# Mutational analysis of a minibinder against a cyanobacterial RNA-binding protein

The binder covers a largely helical surface on an RNA-binding protein from Cyanobacteriota. Leucines and isoleucines lie there among serines, threonines and a few charged residues, with short loops completing the site.

Target sequence: MTSDTKLQRGQQWLEKLMKLSGLPSKVDARGNGDGYWLTIDASELTPEQISTTIGANGRVLDSIQYLANSILNIGKSDEEQAAYTVELNGYRLERQEELRERARQIAEQVRSSGEEREIASLSSAERRQMHTFLKEDGDLETFSQGQEPNRHLVVRLRG

Starting minibinder, 87 residues: MEKNAEKILEVILEDIKENYESGKFKISGDDEEKEIKFFTKEDLKELVEKLLPVFKAFFGGEEKKKETEKVKDKLKKELEKFLDKYE

Co-folded model of the target and the binder:
């Protein structure tokens, strides 16, 4: 009913999953405007356990997040549903900074050369995030081209 | 170790079965509860696909693969049986 209830459900579910997985760790649950962040406490985990839980390119952490959003929302009305983000060891923040730095580098290349650039191998969410970063200064335009899995982002000077 | 993997599987499957079968058709006099999110067959397929990476990560790294294979076989059988009900 309240935001505290949604936080507690997410926190308890994820702590149970971690405990059953042999990696008992506390989960810090916080509301963040329009979402709920579930941060797995990394202080009790080894680097290997952290790497395993995140997985290659975040695949495992993303899967845990999908499971949370599926299981905790099944059978709930739209009003009772919550959007959960699962974080571990700053992975999502670090990935965001990687994309921001990549966006900065591509913007410099476009500005200095005048030639458009194509960015491949981004997920749909990553393309949206790159689009946001690249529009910050107002001198660039971006758009997506192609079909998955070959869909890519194009960056060029605004005319 | 194998007990924990089976417990995760049982909890996840029980949650899916209970909510999928009972919670999909909530017809309430309260307008705020009138629409319930339904799992489609494609949603179930996606959920099954997301279970495998998690399962492999937490129970597939041991030296002995025998226990891992048993839990993987049980997961596969239960999910296939569940999906067959809703073809």
């Amino acid at each position: 009913m309240t935001s505290d209830t949604k936080l507690q459900r997410g926190q308890q579910w994820l702590e149970k999953l971690m405990k059953l997985s042999g990696l008992p760790s506390k989960v810090d649950a916080r509301g963040n405007g329009d979402g709920y962040w579930l941060t797995i406490d990394a202080s009790e985990l080894t680097p290997e356990q952290i790497s395993t839980t995140i997985g290659a390119n975040g695949r495992v952490l993303d899967s845990i997040q999908y499971l949370a959003n599926s299981i905790l929302n099944i059978g709930k009305s739209d009003e009772e549903q919550a959007a959960y983000t699962v974080e571990l060891n700053g992975y999502r923040l670090e990935r965001q900074e990687e994309l921001r730095e990549r966006a900065r580098q591509i913007a410099e290349q476009v500005r200095s050369s005048g030639e458009e650039r194509e960015i491949a191998s981004l997920s749909s969410a990553e393309r949206r995030q790159m689009h946001t970063f690249l529009k910050e200064d107002g001198d660039l335009e971006t758009f997506s081209q192609g079909q998955e899995p070959n869909r890519h982002l194009v960056v060029r000077l605004r005319g | 170790m194998e007990k924990n993997a089976e417990k995760i599987l049982e909890v996840i499957l029980e949650d899916i079965k209970e909510n999928y079968e009972s919670g999909k058709f909530k017809i309430s006099g309260d307008d705020e509860e009138k629409e319930i999110k339904f799992f489609t067959k494609e949603d179930l397929k996606e959920l099954v696909e997301k279970l495998l990476p998690v399962f492999k990560a937490f129970f597939g790294g041991e030296e002995k693969k025998k226990e891992t294979e048993k839990v993987k076989d049980k997961l596969k059988k239960e999910l296939e049986k569940f999906l067959d009900k809703y073809e």

Binder helix 1 initially lies against target K16, L17, L20, I71 and I74, while helix 3 follows the target from R59 to L67. Each trial mutates the best design so far, called the incumbent, and is judged against it. All structures and outcomes are computed, and only experiments could confirm them.

## Trial 1: I36T and L51P

Binder I36, in helix 2, rests on target G75, and L51, in helix 3, meets target L67. Replacing them with threonine and proline is predicted to destabilize the complex severely, so the starting design stays. The variant cannot be placed reliably on the target. Proline probably disrupts helix 3, although the threonine may contribute.

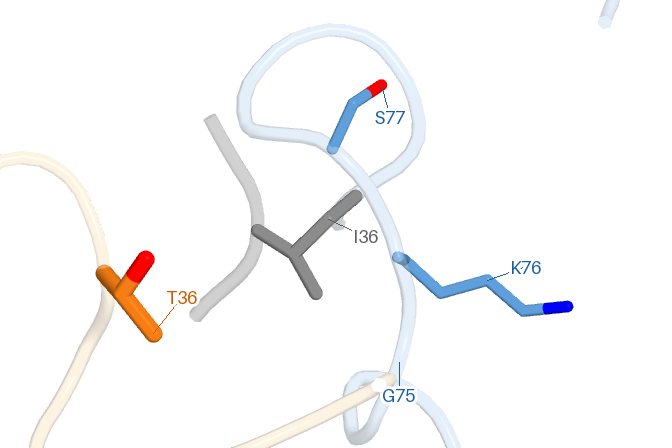
I36T, overlaid on the earlier design's pose near target G75, K76 and S77, with the old side chain gray, the new one orange and target residues blue. Throughout, dashed lines are the polar contacts of just the one model drawn; the text follows the consensus of the predictions, so the two can differ.

## Trial 2: E35Y and P53I

In helix 2, E35 grazes target S77 and D78; in helix 3, P53 contacts target R59. The double mutant scores above the incumbent and replaces it. Y35 finds no lasting partner, whereas I53 spans target R59, V60 and S63. Isoleucine plausibly adds nonpolar surface and restores a helical backbone hydrogen bond, but its effect is not isolated.

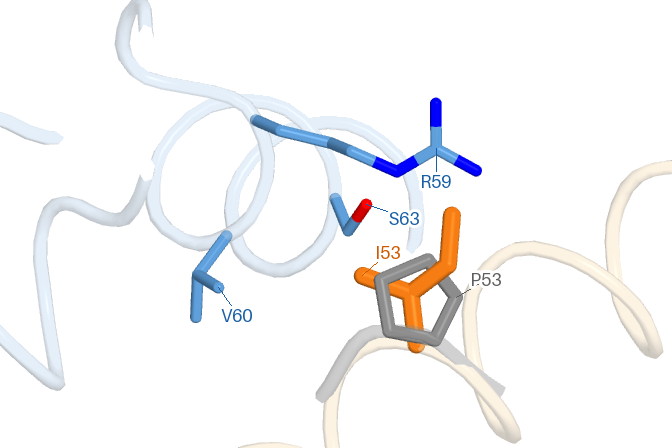
P53I beside target R59, V60 and S63.

## Trial 3: K7Q and E49D

K7 of helix 1 leans on target L20, while E49 of helix 3 has no regular contact. Mutating both leaves predicted binding about the same, and neither change is kept. Q7 still reaches L20, suggesting that this contact needs no positive charge.

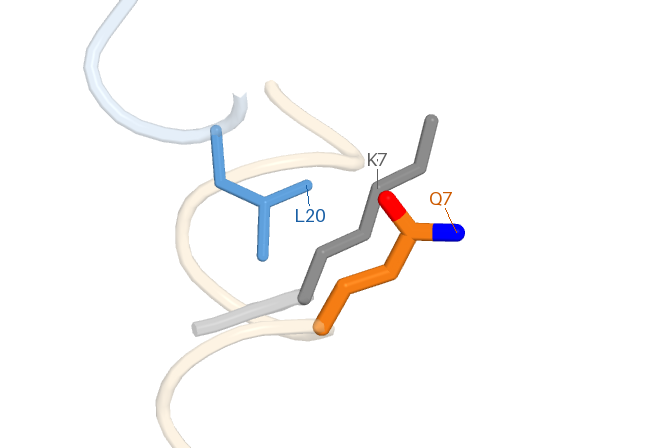
K7Q next to target L20.

## Trial 4: D43E and K50Y

Within helix 3, D43 brushes target Y66, and K50 lies across target S63, Y66 and L67. These substitutions are expected to hurt and are dropped. Both new residues keep the old partners, though binder F58 loses target V60. The contacts offer no clear explanation.

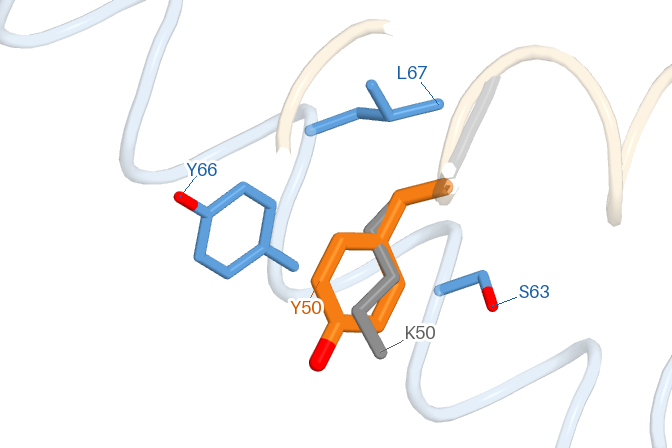
K50Y with target S63, Y66 and L67.

## Trial 5: V54H and F58H

Further along helix 3, V54 meets target S63 and I64, and F58 sits among target S21, L23, T52, T53, V60 and I64. With histidine at both positions the design is far less likely to bind, by the model, and is discarded. No dependable arrangement of the complex emerges, probably because polar rings are costly to bury against this partly hydrophobic patch.

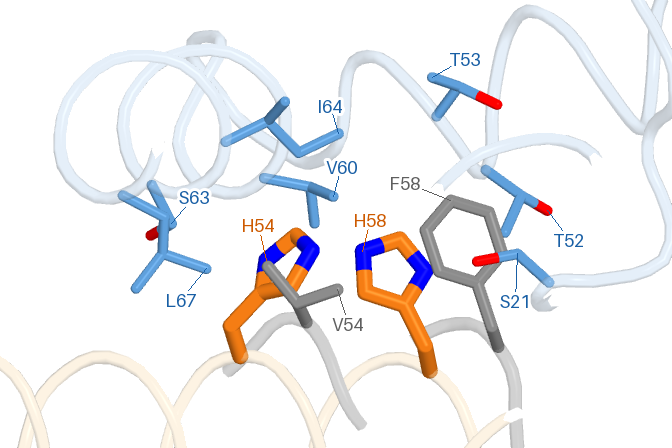
F58H and V54H, overlaid on the earlier pose, with target S21, T52, T53, V60, S63, I64 and L67.

## Trial 6: V11F

V11, in helix 1, contacts target K16. Phenylalanine here is predicted to stabilize the complex and is carried forward. The ring reaches target W13, K16, L17 and L20. Covering this aromatic and aliphatic surface apparently outweighs losses nearby: binder N4 gives up its packing and hydrogen bond to target L20, and binder I8 leaves target L17.

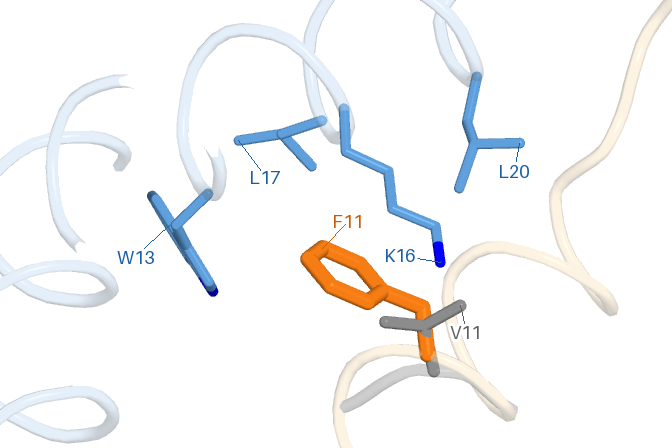
V11F among target W13, K16, L17 and L20.

## Trial 7: N4K and F25Y

N4 now only skims target L20, and F25, also in helix 1, has no consistent partner. Together the mutations are expected to help, and both join the incumbent. K4 lightly touches target L20 and G22, and Y25 remains unengaged. The benefit may be indirect, since binder K26 gains a hydrogen bond to the target G75 backbone, while binder I36 and K37 settle against target G75 and N73, respectively.

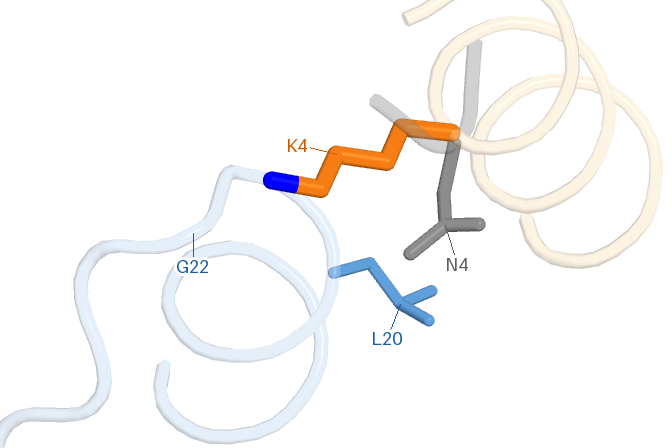
N4K near target L20 and G22.

## Trial 8: K50E and F58Y

In helix 3, K50 covers target S63, Y66 and L67, and F58 contacts target S21, L23, T52, T53 and I64. The variant scores below the incumbent, which stands. E50 forms a salt bridge with target R59 and a hydrogen bond to S63, and Y58 hydrogen-bonds to target T53, but their packing against target L67 and I64 is lost. The polar bonds may not repay the cost of shedding water.

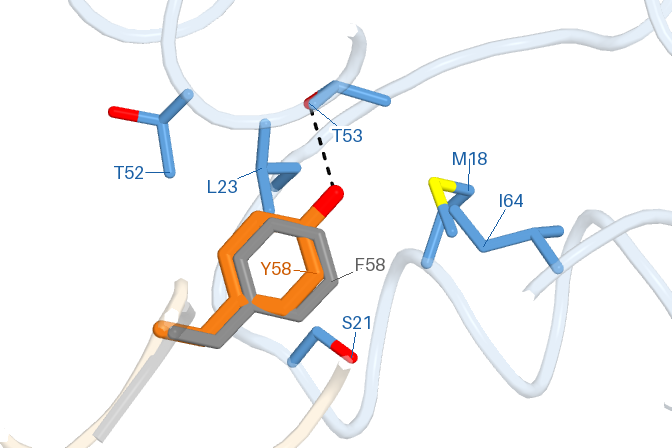
F58Y amid target M18, S21, L23, T52, T53 and I64.

## Trial 9: Y35Q and F58E

Y35 of helix 2 lies at the fringe of target K76, S77, D78 and Q81, while F58 occupies the patch around target L23 and I64. This pair is predicted to diminish binding sharply and is rejected. Q35 makes a backbone hydrogen bond with target D78, but E58 retains only target S21. A charge facing nonpolar surface is the likelier cause.

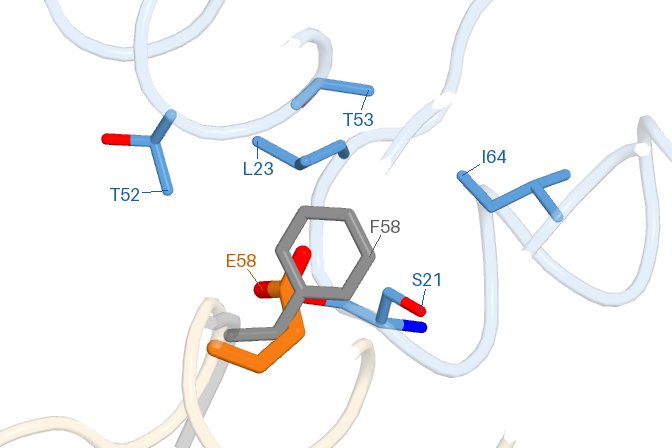
F58E with target S21, L23, T52, T53 and I64.

## Trial 10: G23E

G23, late in helix 1, makes marginal contact with target G75. Glutamate is expected to hurt, so glycine stays. E23 presses against G75 but approaches target E80, and binder I16 and N19 lose their hold on target I74. Charge repulsion, added bulk or both could be responsible.

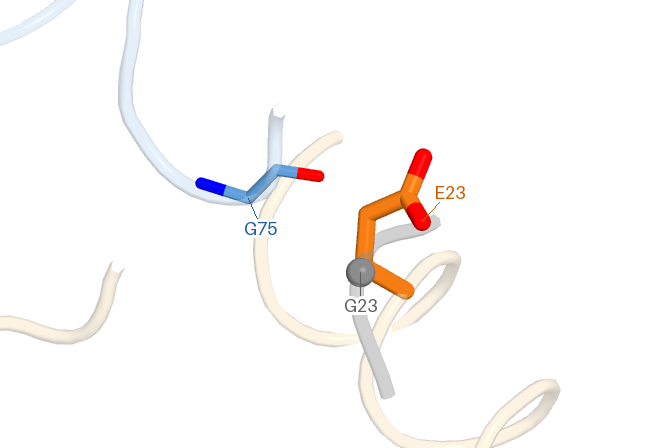
G23E beside target G75.

## Trial 11: K37R and F38M

K37, in helix 2, touches target N73 and Q81 and forms backbone hydrogen bonds with target G75 and K76; loop residue F38 has no stable contact. The variant scores about level with the incumbent and is not adopted. R37 preserves the lysine's interactions, as is reasonable for a similar side chain bonding through its backbone, and M38 merely grazes target G75.

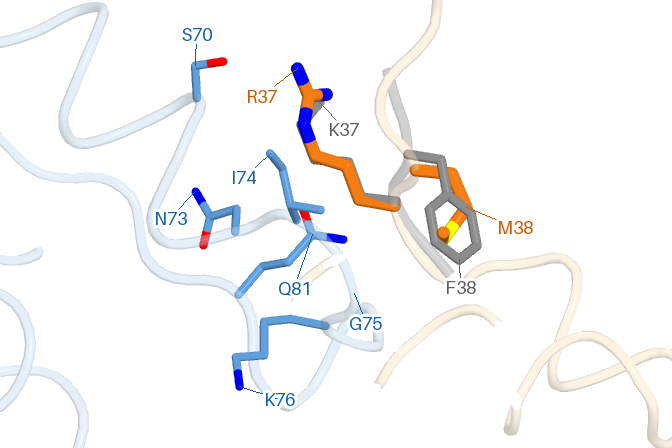
K37R and F38M near target S70, N73, I74, G75, K76 and Q81.

## Trial 12: K24V and A57G

K24 of helix 1 has no persistent partner, and A57 of helix 3 rests on target V60. The mutant is more likely to bind, by the model, and becomes the incumbent. V24 is likewise unengaged, and G57 only brushes target T52 and V60. Binder I8 and V54 regain target L17 and I64, respectively, so the helices may seat differently, but the mutated residues' own contacts do not explain the gain.

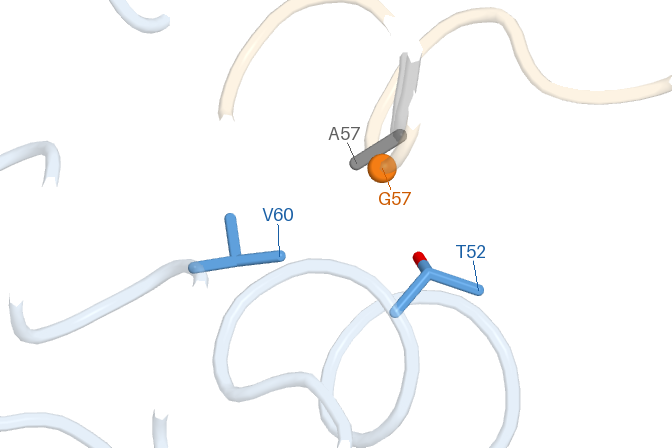
A57G next to target T52 and V60.

## Trial 13: D15E and G23E

In helix 1, D15 hydrogen-bonds to target W13 and contacts target I71, while G23 borders target G75. The two glutamates are predicted to destabilize the complex and are set aside. E15 touches W13 but loses the hydrogen bond and I71. E23 gains a salt bridge to target K76, yet still lies near target E80. Because G23E was unfavorable alone, the role of D15E is uncertain.

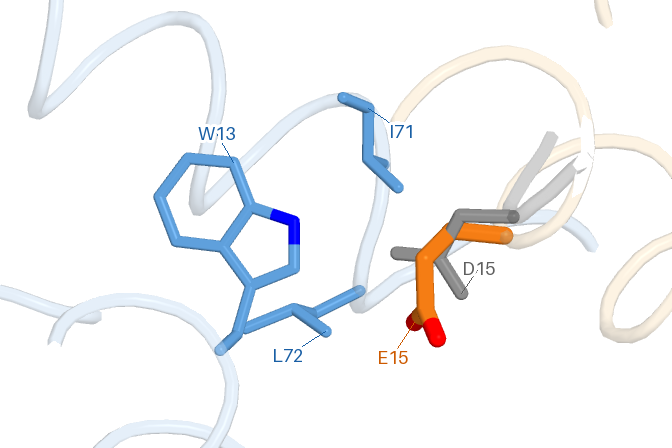
D15E with target W13, I71 and L72.

## Trial 14: I16V and F58L

I16, in helix 1, lies on target I71 and I74, and F58 now contacts target S21, L23 and T53. Shrinking both is expected to make little difference, and the incumbent remains. V16 keeps its partners, while L58 holds only T53. Compared with the more polar replacements, this suggests that hydrophobicity matters more than aromaticity at position 58.

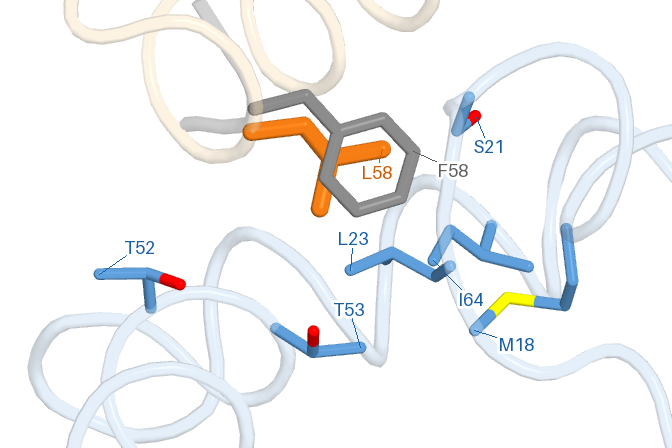
F58L amid target M18, S21, L23, T52, T53 and I64.

## Trial 15: I8V

I8 of helix 1 meets target L17, L20 and S21. With valine the design is about as likely to bind, by the model, and isoleucine is retained. V8 keeps L20 and S21, so its lost reach to L17 seems dispensable.

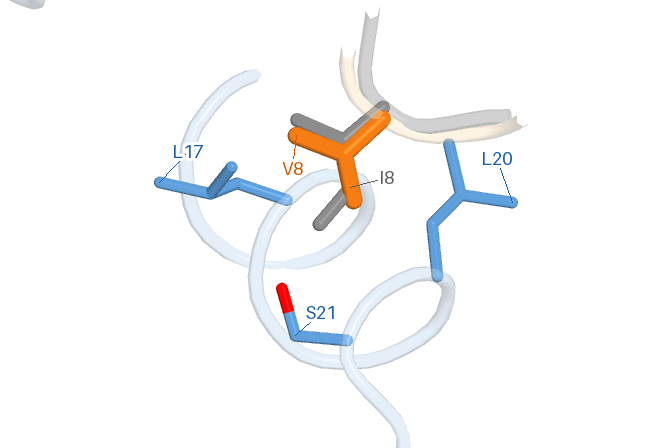
I8V beside target L17, L20 and S21.

## Trial 16: G23E and L47I

G23 sits at the edge of target G75, and L47, in helix 3, bridges target L67 and I71. The variant scores far below the incumbent and is dropped. E23 again pairs with target K76, but binder K26 loses its salt bridge to target E80, and I47 trades target I71 for S70. The decline exceeds that of G23E alone on an earlier incumbent, hinting that a β-branched residue fits position 47 poorly.

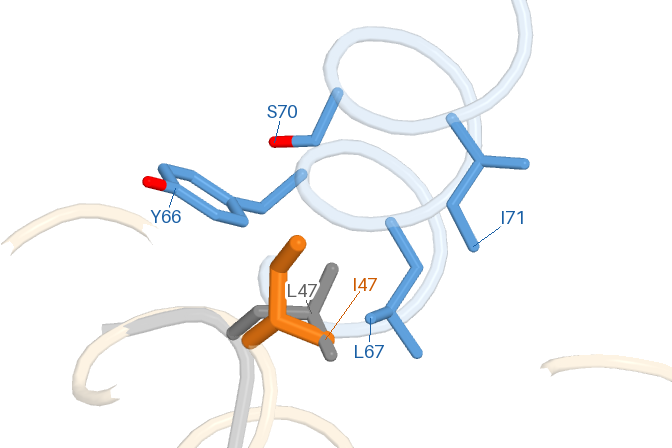
L47I with target Y66, L67, S70 and I71.

## Trial 17: I16V and N19E

I16 contacts target I71 and I74. One turn along helix 1, N19 also touches I74 and hydrogen-bonds to target R9 and the I71 backbone. Changing both is predicted to diminish binding greatly, and neither mutation is kept. E19 loses the hydrogen bonds, and V16 scarcely reaches its partners. Since I16V was tolerated alongside F58L, suspicion falls on glutamate, which cannot donate a hydrogen bond to a backbone carbonyl as asparagine can.

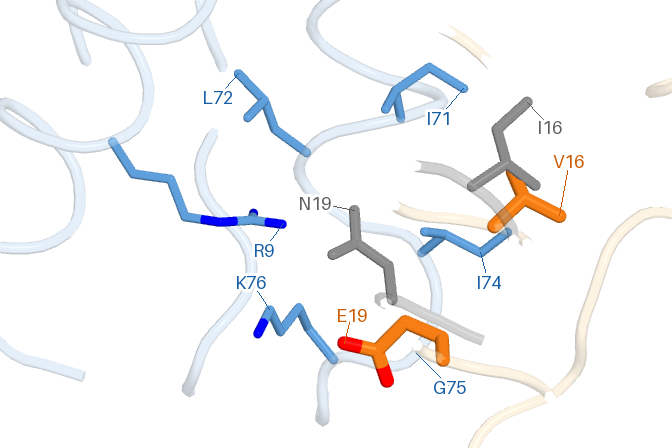
N19E and I16V near target R9, I71, L72, I74, G75 and K76.

## Trial 18: I16F and F39I

Binder I16 and loop residue F39 converge on target I74, with I16 also touching target I71. Exchanging their side chains is expected to hurt considerably, so the incumbent stands. The same partners persist and do not explain the result, though the shapes may fit less well.

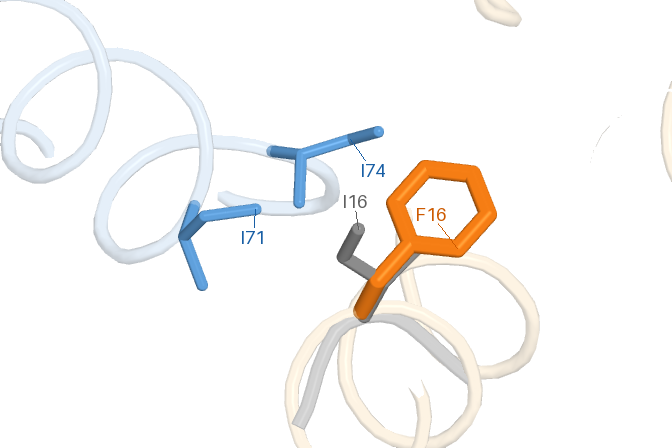
I16F against target I71 and I74.

## The resulting design and the target's preferences

The best design comes from trial 12 and carries N4K, V11F, K24V, F25Y, E35Y, P53I and A57G. It scores far above the start, and its interface is predicted with confidence.

Final sequence: MEKKAEKILEFILEDIKENYESGVYKISGDDEEKYIKFFTKEDLKELVEKLLIVFKGFFGGEEKKKETEKVKDKLKKELEKFLDKYE

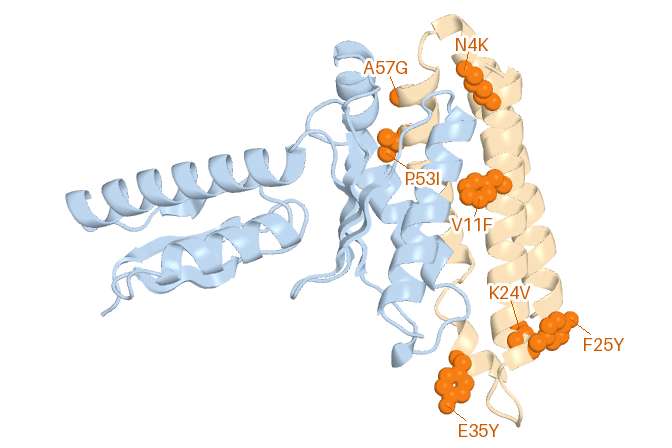
The final complex, with the target pale blue, the binder pale orange and side chains that differ from the start as orange spheres.

The predictions favor hydrophobic faces on binder helices 1 and 3. Helix 1 benefits from an aromatic residue at position 11, against target W13 and L17, the only gain traced to a single mutation. Isoleucine or valine serves at positions 8 and 16. On helix 3, the preferred set is leucine at 47, lysine at 50, aliphatic residues at 53 and 54, and phenylalanine or leucine at 58. Around target I71 and I74, the modelled interface also draws on binder F39 and on the short, hydrogen-bonding side chains of binder D15 and N19.

The predictions disfavor glutamate at binder position 23, near target E80. Paired mutations argue more tentatively against proline within helix 3, polar residues at 54 and 58, glutamate at 19, and exchanging the residues at 16 and 39. A new salt bridge or hydrogen bond does not by itself ensure stronger predicted binding, particularly when existing contacts are lost with it.